# A nanobody against an archaeal MoaD/ThiS protein

How do you grip a surface made largely of hydrophobic side chains, prolines and glycines? Greasy groups offer burial but little direction, and glycine offers only backbone. That is the problem at this site on a MoaD/ThiS family protein from a Candidatus Bathyarchaeota archaeon. Every structure and effect here is predicted, and none rests on a binding measurement.

Our target: MIMRVLFKFYGNLMNYFGEKASIEVEEGVTVQEALMKLKLVDGTPAYASIFVNTHLQMFIVFVSGKHADLNTRLKGENVEVTVLPPIMGG

Our starting nanobody: EVQLVESGGGLVQPGGSLRLSCTASGMIYMIIPMGWYRQAPGNQRELAATILDEDYTKYADSVKGRFTISRDKNTVYLQMNSLKPEDTAVYYCHLLAIPYDDNLAHYWGQGTQVTVSS

Predicted structure:
Amino acid sequence: MIMRVLFKFYGNLMNYFGEKASIEVEEGVTVQEALMKLKLVDGTPAYASIFVNTHLQMFIVFVSGKHADLNTRLKGENVEVTVLPPIMGG
Amino acid sequence: EVQLVESGGGLVQPGGSLRLSCTASGMIYMIIPMGWYRQAPGNQRELAATILDEDYTKYADSVKGRFTISRDKNTVYLQMNSLKPEDTAVYYCHLLAIPYDDNLAHYWGQGTQVTVSS
Repeated sequence: MIMRVLFKFYGNLMNYFGEKASIEVEEGVTVQEALMKLKLVDGTPAYASIFVNTHLQMFIVFVSGKHADLNTRLKGENVEVTVLPPIMGG
Repeated sequence: EVQLVESGGGLVQPGGSLRLSCTASGMIYMIIPMGWYRQAPGNQRELAATILDEDYTKYADSVKGRFTISRDKNTVYLQMNSLKPEDTAVYYCHLLAIPYDDNLAHYWGQGTQVTVSS
């Protein structure tokens, strides 16, 4: 089954991904799998981006308003994924 | 606009307890962590405790085991037990949040004084 994922990006991530990106994926893919299918604002595929591959594990993600991680599997017809740079530092 | 309302500070003897609270209000799309920073005279502001959710909390080493942070939606609480004179500081509510019409930003309360003296 195909689902729609709306990504919202904040902070300096907007420079790479823009403010929003929508993609259709198979239900059950992980957040990481869906994110890596995106195309950056400069045209680079996310899976080929040095920035994305270097920093991905540091991103903080929320799925439908709940804190989640890159391995969270997406389900439903429409889902919103919020993506943030690292935030829990001193 | 985002506003923070703090309460619960005061004067207490060593070994005593205080409970701080802070409520965030305004047109807020999402609040990420909420927490408390503190600043004693002559010192830099330092993290005391911060919470994303029940599974993701962080404490300064100097308060571990004595302070407990908790959160209910837009309100954060800091239970401060076994207070010591070195805990004397102004405590600032802090949050990292996304307003509906703006980017991710830091927000600070006005501060509440905690004084621990014998």

Numbering runs sequentially along each chain, without an antibody scheme. Each step mutates the parent sequence, the best design so far, and is compared with it.

## CDR3 and the neighboring loops

We begin with Asn103 to Tyr in CDR3, where the asparagine hydrogen-bonds to the backbone of target Gly11. The mutation ranks worse, and we keep the parent sequence. No reliable binding geometry emerges; perhaps a bulky ring cannot replace a small amide so close to the backbone.

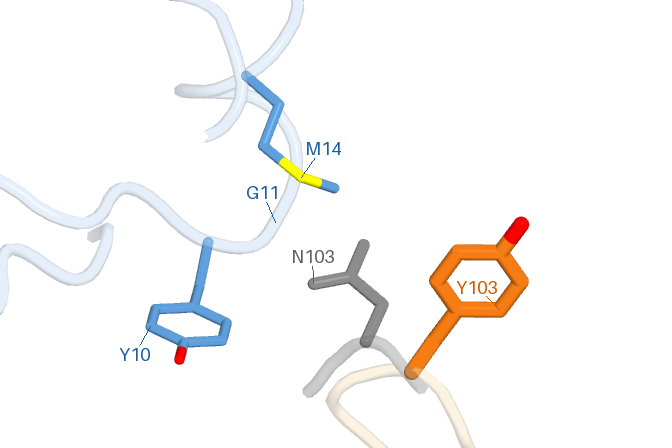
Asn103 to Tyr, with the old side chain gray, the new one orange, and target Tyr10, Gly11 and Met14 blue. Here and below, any dashes link polar atoms that lie close in one sampled model; the description keeps to bonds found in a majority of the models.

The next step combines Pro33 to Ala in CDR1, Asp53 to Gly in CDR2 and Leu96 to Tyr in CDR3. The proline and leucine rest against target Ile87, while the aspartate hydrogen-bonds to target His67. The combination comes out ahead in the prediction and becomes the parent sequence.

Ala33 and Gly53 only graze the target, but Tyr96 lies against target Pro86 and Ile87 and hydrogen-bonds to the backbone of Pro85 and Pro86. The nanobody shifts, bringing its His106 onto target Ile87 and breaking the bond between its Tyr29 and target Glu80. Tyrosine's pairing of ring and hydroxyl plausibly helps, though we cannot credit any mutation alone.

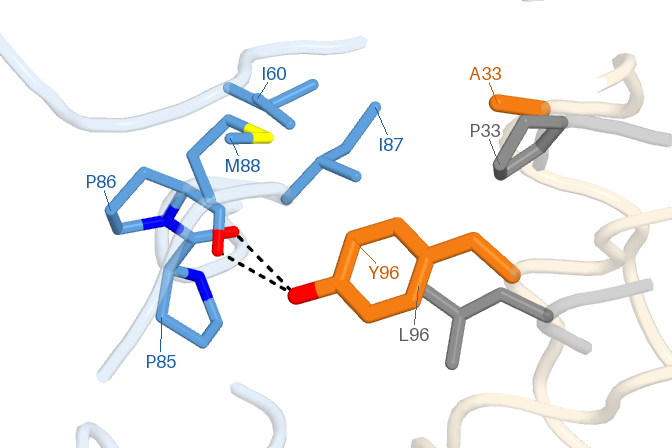
Leu96 to Tyr and Pro33 to Ala, with target Ile60 and Pro85 through Met88.

Now take His106 to Asp, at the CDR3 residue that has just met target Ile87. This is predicted to boost binding, and we carry it forward. The aspartate only brushes target Ile87 through Gly89, while framework Trp108 reaches target Gly90. These contacts do not clearly explain the gain.

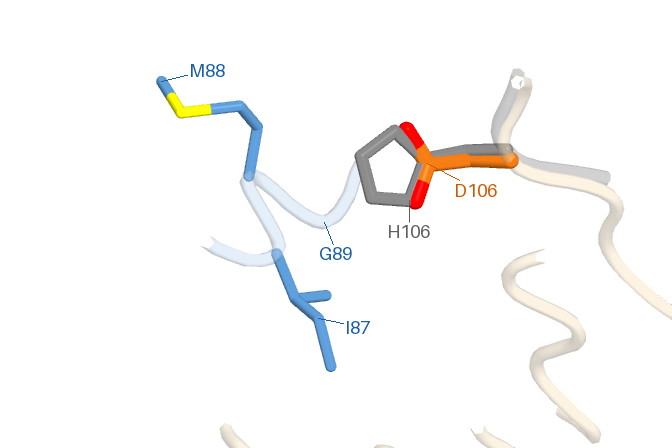
His106 to Asp, beside target Ile87, Met88 and Gly89.

## CDR1 and CDR2 around the target's sheet

Asp55 to Ser changes a CDR2 residue with no persistent target contact. It is predicted to be tolerated, ranking about level, and the parent sequence stays. Serine finds no partner either, probably explaining the indifference.

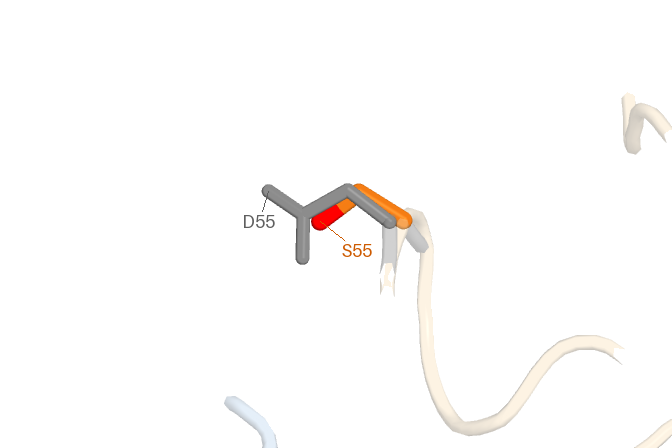
Asp55 to Ser, with no target residue near enough to draw.

Next come Ile31 to Glu in CDR1, Leu52 to Met in CDR2 and Tyr96 to Ile. Ile31 grazes target Phe62, Leu52 meets target Ile60 and His67, and Tyr96 engages target Ile60 and Pro85 through Ile87. The calculation disfavors the set. Glu31 has no lasting contact, Met52 adds target Phe62 and Met88, and Ile96 keeps only target Ile87. Losing tyrosine's backbone bonds may outweigh methionine's wider reach.

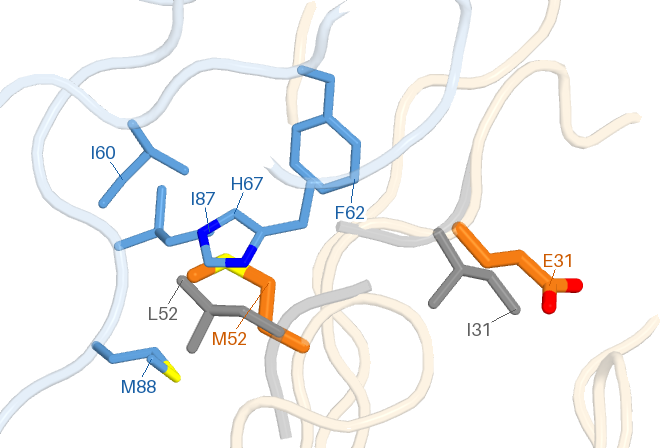
Leu52 to Met and Ile31 to Glu, with target Ile60, Phe62, His67, Ile87 and Met88.

What about Ile32 to Arg? This CDR1 isoleucine sits on target Phe62 and Leu84. The mutation is predicted to diminish binding. Arginine keeps both neighbors, but the nanobody moves: its framework gains target Met88, while its Met30 leaves target Phe62 and its Leu104 leaves target Pro85. A long, charged side chain probably fits this hydrophobic patch poorly.

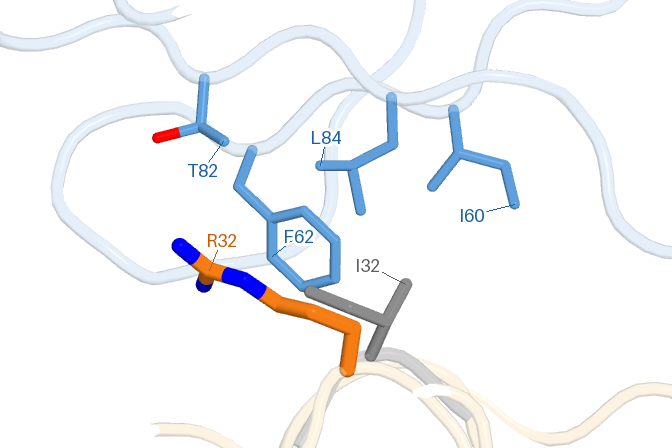
Ile32 to Arg, with target Ile60, Phe62, Thr82 and Leu84.

Also in CDR1, Met30 to Leu replaces a side chain lying against target Phe62. It comes out behind in the prediction. Leucine retains Phe62 and adds target Gly65 and Thr82, and binder Tyr29 regains its bond, although binder Trp108 loses target Gly90. The contacts offer no clear explanation.

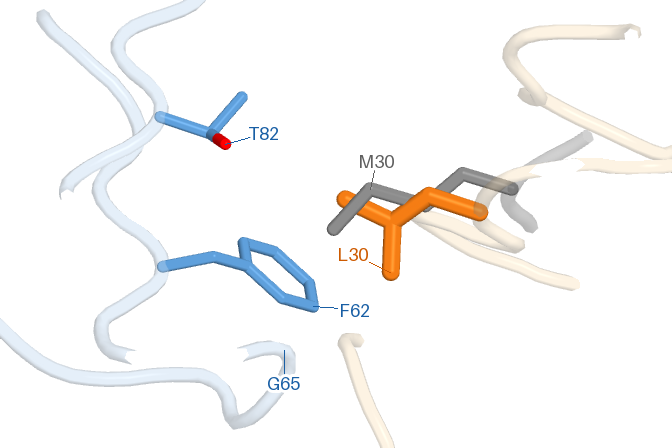
Met30 to Leu, near target Phe62, Gly65 and Thr82.

Back in CDR2, we try Leu52 to Lys, where leucine touches target Ile60 and His67. This ranks far better and becomes the parent sequence. Lysine keeps both contacts, adds target Ile87 and hydrogen-bonds to the backbone of target Gly90. Framework Tyr37 also settles against target Met88 and bonds to its backbone. Lysine seems to do two jobs: its hydrocarbon stem stands in for leucine, while its amine reaches the target's tail.

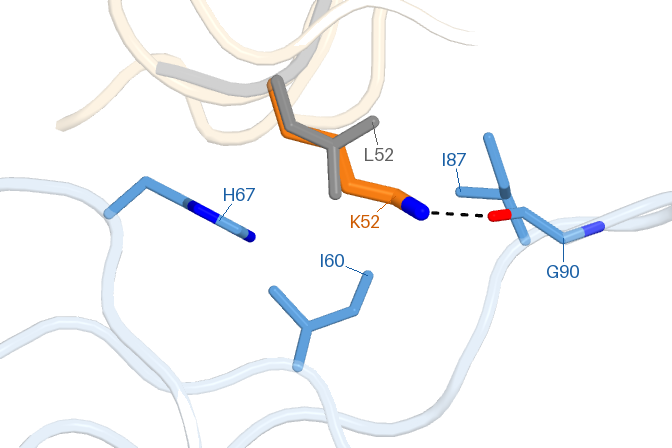
Leu52 to Lys, with target Ile60, His67, Ile87 and Gly90.

## The flanks and the target's tail

Consider Ile31 to His, Tyr56 to Ser and Leu104 to Glu together. Ile31 skims target Phe62, Tyr56 in CDR2 leans on target His67, and Leu104 in CDR3 nestles among target Tyr10, Leu84 and Pro85. The step is predicted to be severely damaging, and the nanobody cannot be placed reliably. Burying a carboxylate at position 104 is a plausible cause, but the other mutations may contribute.

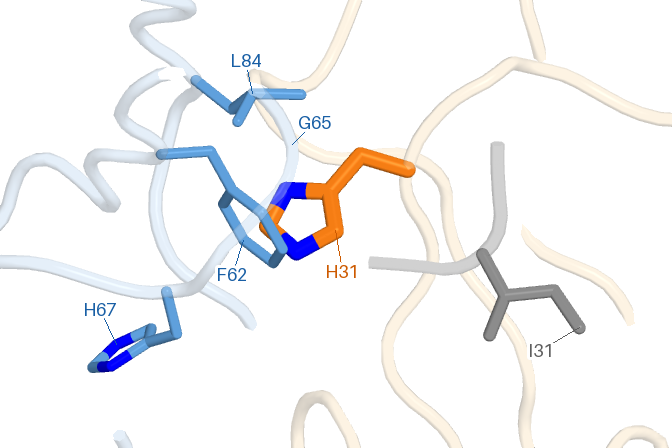
Ile31 to His, overlaid on the earlier design's pose, with target Phe62, Gly65, His67 and Leu84.

Another step joins Lys52 to Leu, Tyr96 to Ile and Leu104 to Tyr. The lysine bonds to target Gly90, the tyrosine to target Pro85, and the leucine occupies the patch around target Tyr10. The result ranks far worse. Tyr104 keeps the leucine's partners and adds target Ile87, but Leu52 and Ile96 lose their backbone bonds and their contact with target Ile60. New bonds from binder Tyr29 to target Lys8 and Glu80 apparently cannot compensate.

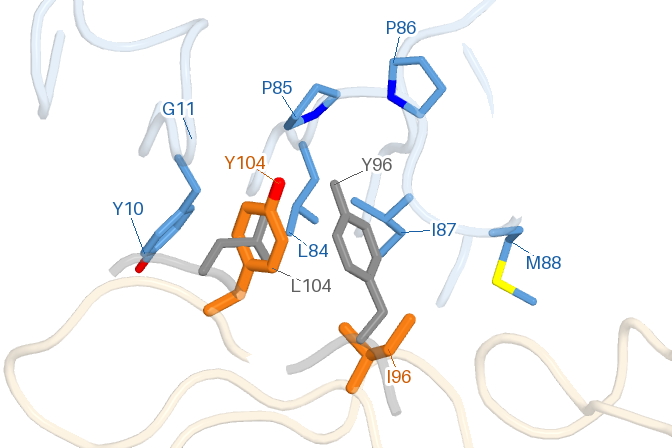
Leu104 to Tyr and Tyr96 to Ile, with target Tyr10, Gly11 and Leu84 through Met88.

Now Lys58 to Asp. This CDR2 lysine hydrogen-bonds to the backbone of target Gly89 and rests against Gly90. The calculation strongly disfavors the mutation. Aspartate makes no stable contact, and binder Tyr37 and Thr50 release target Met88 and Ile87. A short, acidic side chain cannot donate that bond, and it may be repelled by the carboxylate ending the target chain as shown.

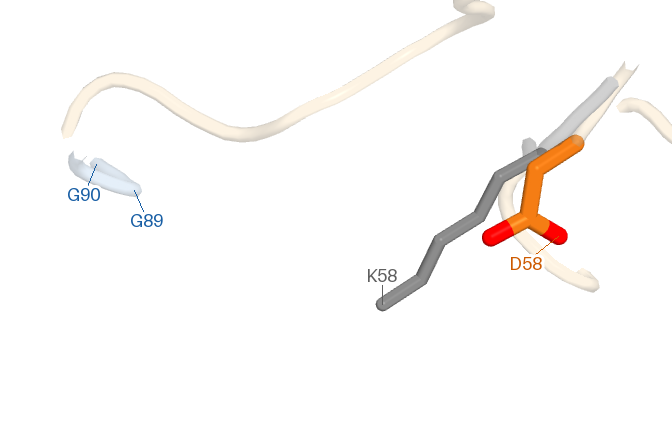
Lys58 to Asp, beside target Gly89 and Gly90.

With Tyr96 to Arg, we change only the residue that contacts target Ile60, Pro86 and Ile87 and bonds to the Pro85 backbone. The variant comes out far behind in the prediction, with no dependable model of the complex. Arginine can donate hydrogen bonds, so that ability alone seems insufficient in these nonpolar surroundings.

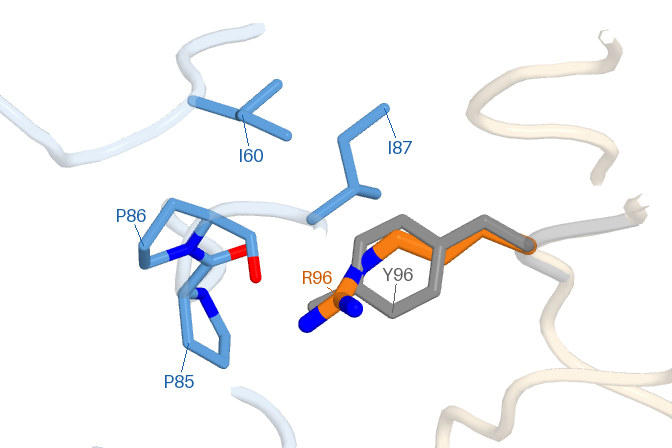
Tyr96 to Arg, overlaid on the earlier design's pose, with target Ile60 and Pro85 through Ile87.

Tyr96 to Leu puts the starting residue back among those same neighbors. This is predicted to diminish binding greatly, and again the placement is uncertain. Hydrophobicity alone seems insufficient too: the parent sequence probably relies on tyrosine's particular shape and hydroxyl together.

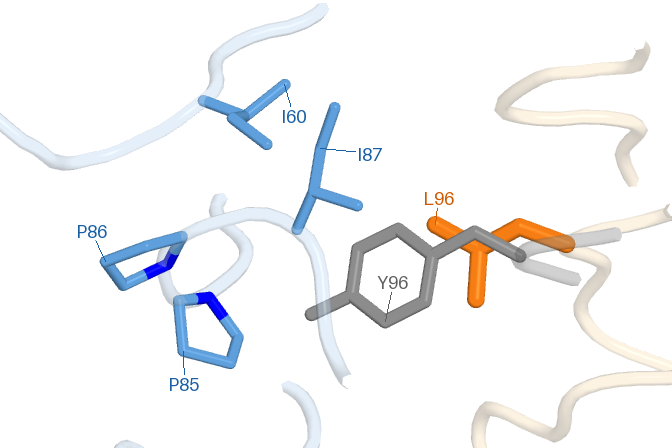
Tyr96 to Leu, with target Ile60 and Pro85 through Ile87.

## From the sheet across to the tail

We turn to Ile32 to Ser, Lys52 to Gln and Tyr56 to Ser. Ile32 covers target Ile60, Phe62 and Leu84, Lys52 spans from target Ile60 to Gly90, and Tyr56 touches target His67. The trio ranks far worse. On the target, Ser32 keeps only Phe62 and Gln52 only His67, which Ser56 scarcely reaches. These smaller polar residues probably surrender too much hydrophobic contact, along with the bond to the tail.

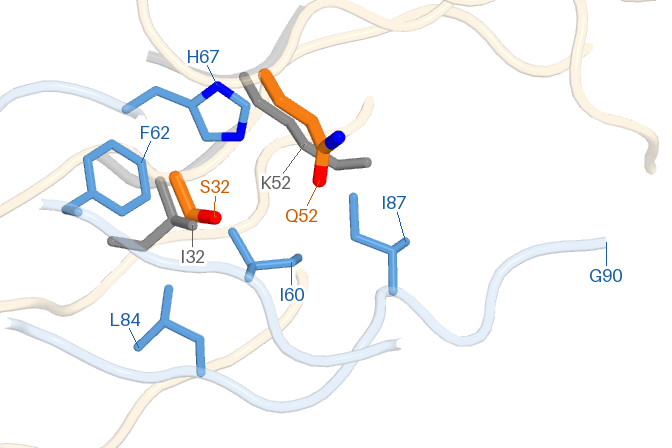
Lys52 to Gln and Ile32 to Ser, with target Ile60, Phe62, His67, Leu84, Ile87 and Gly90.

Met30 to Leu returns, now in the parent sequence carrying Lys52, with methionine still on target Phe62. It is strongly disfavored by the calculation. Leucine preserves that contact, but binder Lys52 loses its bond to target Gly90, and binder Lys58 switches its bond from target Gly89 to Gly90. Since leucine fares poorly in both backgrounds, its branched shape may seat less comfortably than flexible methionine.

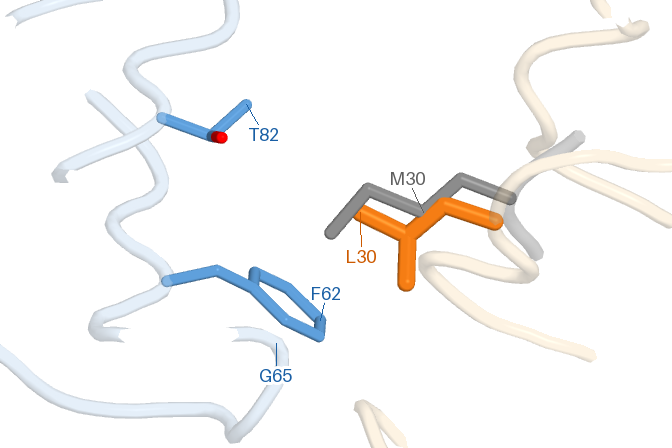
Met30 to Leu, with target Phe62, Gly65 and Thr82.

Take Ile31 to Leu, Lys58 to Tyr and Tyr96 to Leu. The outgoing residues respectively brush target Phe62, hold the target's terminal glycines, and engage target Ile60 and Pro85 through Ile87. This step is predicted to be very damaging, and it yields no trustworthy arrangement. Leu96 was costly alone and could account for that, though losing the amine at position 58 may add to it.

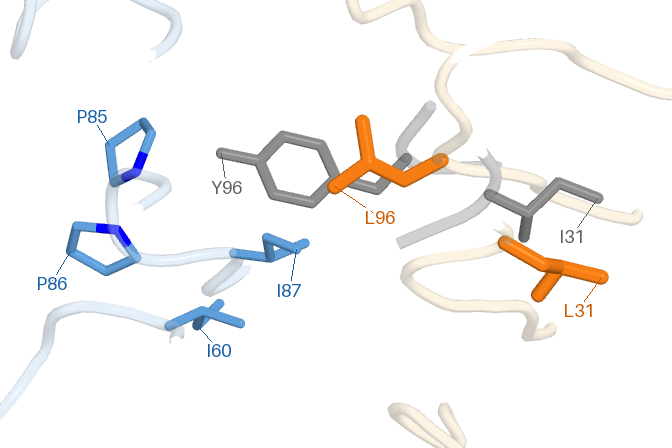
Tyr96 to Leu and Ile31 to Leu, with target Ile60 and Pro85 through Ile87.

## The whole interface

The best design carries Pro33 to Ala, Leu52 to Lys, Asp53 to Gly, Leu96 to Tyr and His106 to Asp. It ranks far better than the start, and its interface is predicted with confidence.

Its sequence: EVQLVESGGGLVQPGGSLRLSCTASGMIYMIIAMGWYRQAPGNQRELAATIKGEDYTKYADSVKGRFTISRDKNTVYLQMNSLKPEDTAVYYCHLYAIPYDDNLADYWGQGTQVTVSS

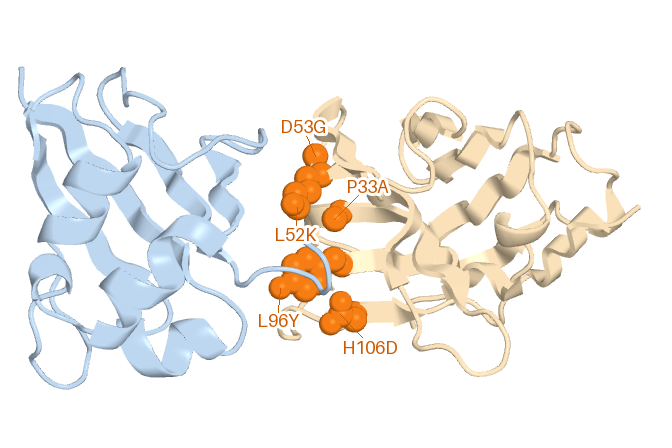
The final complex, with the target pale blue, the binder pale orange and side chains that differ from the start as orange spheres.

So what does this target want? The predictions favor hydrophobic cover combined with hydrogen bonds to exposed backbone. Along the target's tail, that means tyrosine at binder position 96 and long, positive lysines at 52 and 58, supported by framework Tyr37. Around target Phe62, they favor flexible methionine at binder position 30 and nonpolar isoleucine at 32. Beside target Gly11, they prefer the small amide of Asn103 to a ring.

Binder Tyr56 and Leu104 also look worth keeping, though they are changed only in combinations. Aspartate is favored over histidine at 106 for unclear reasons, and position 55 tolerates serine. The predictions argue against placing charge on the hydrophobic patch, putting an acid at 58, or trading backbone hydrogen bonds for extra nonpolar contact.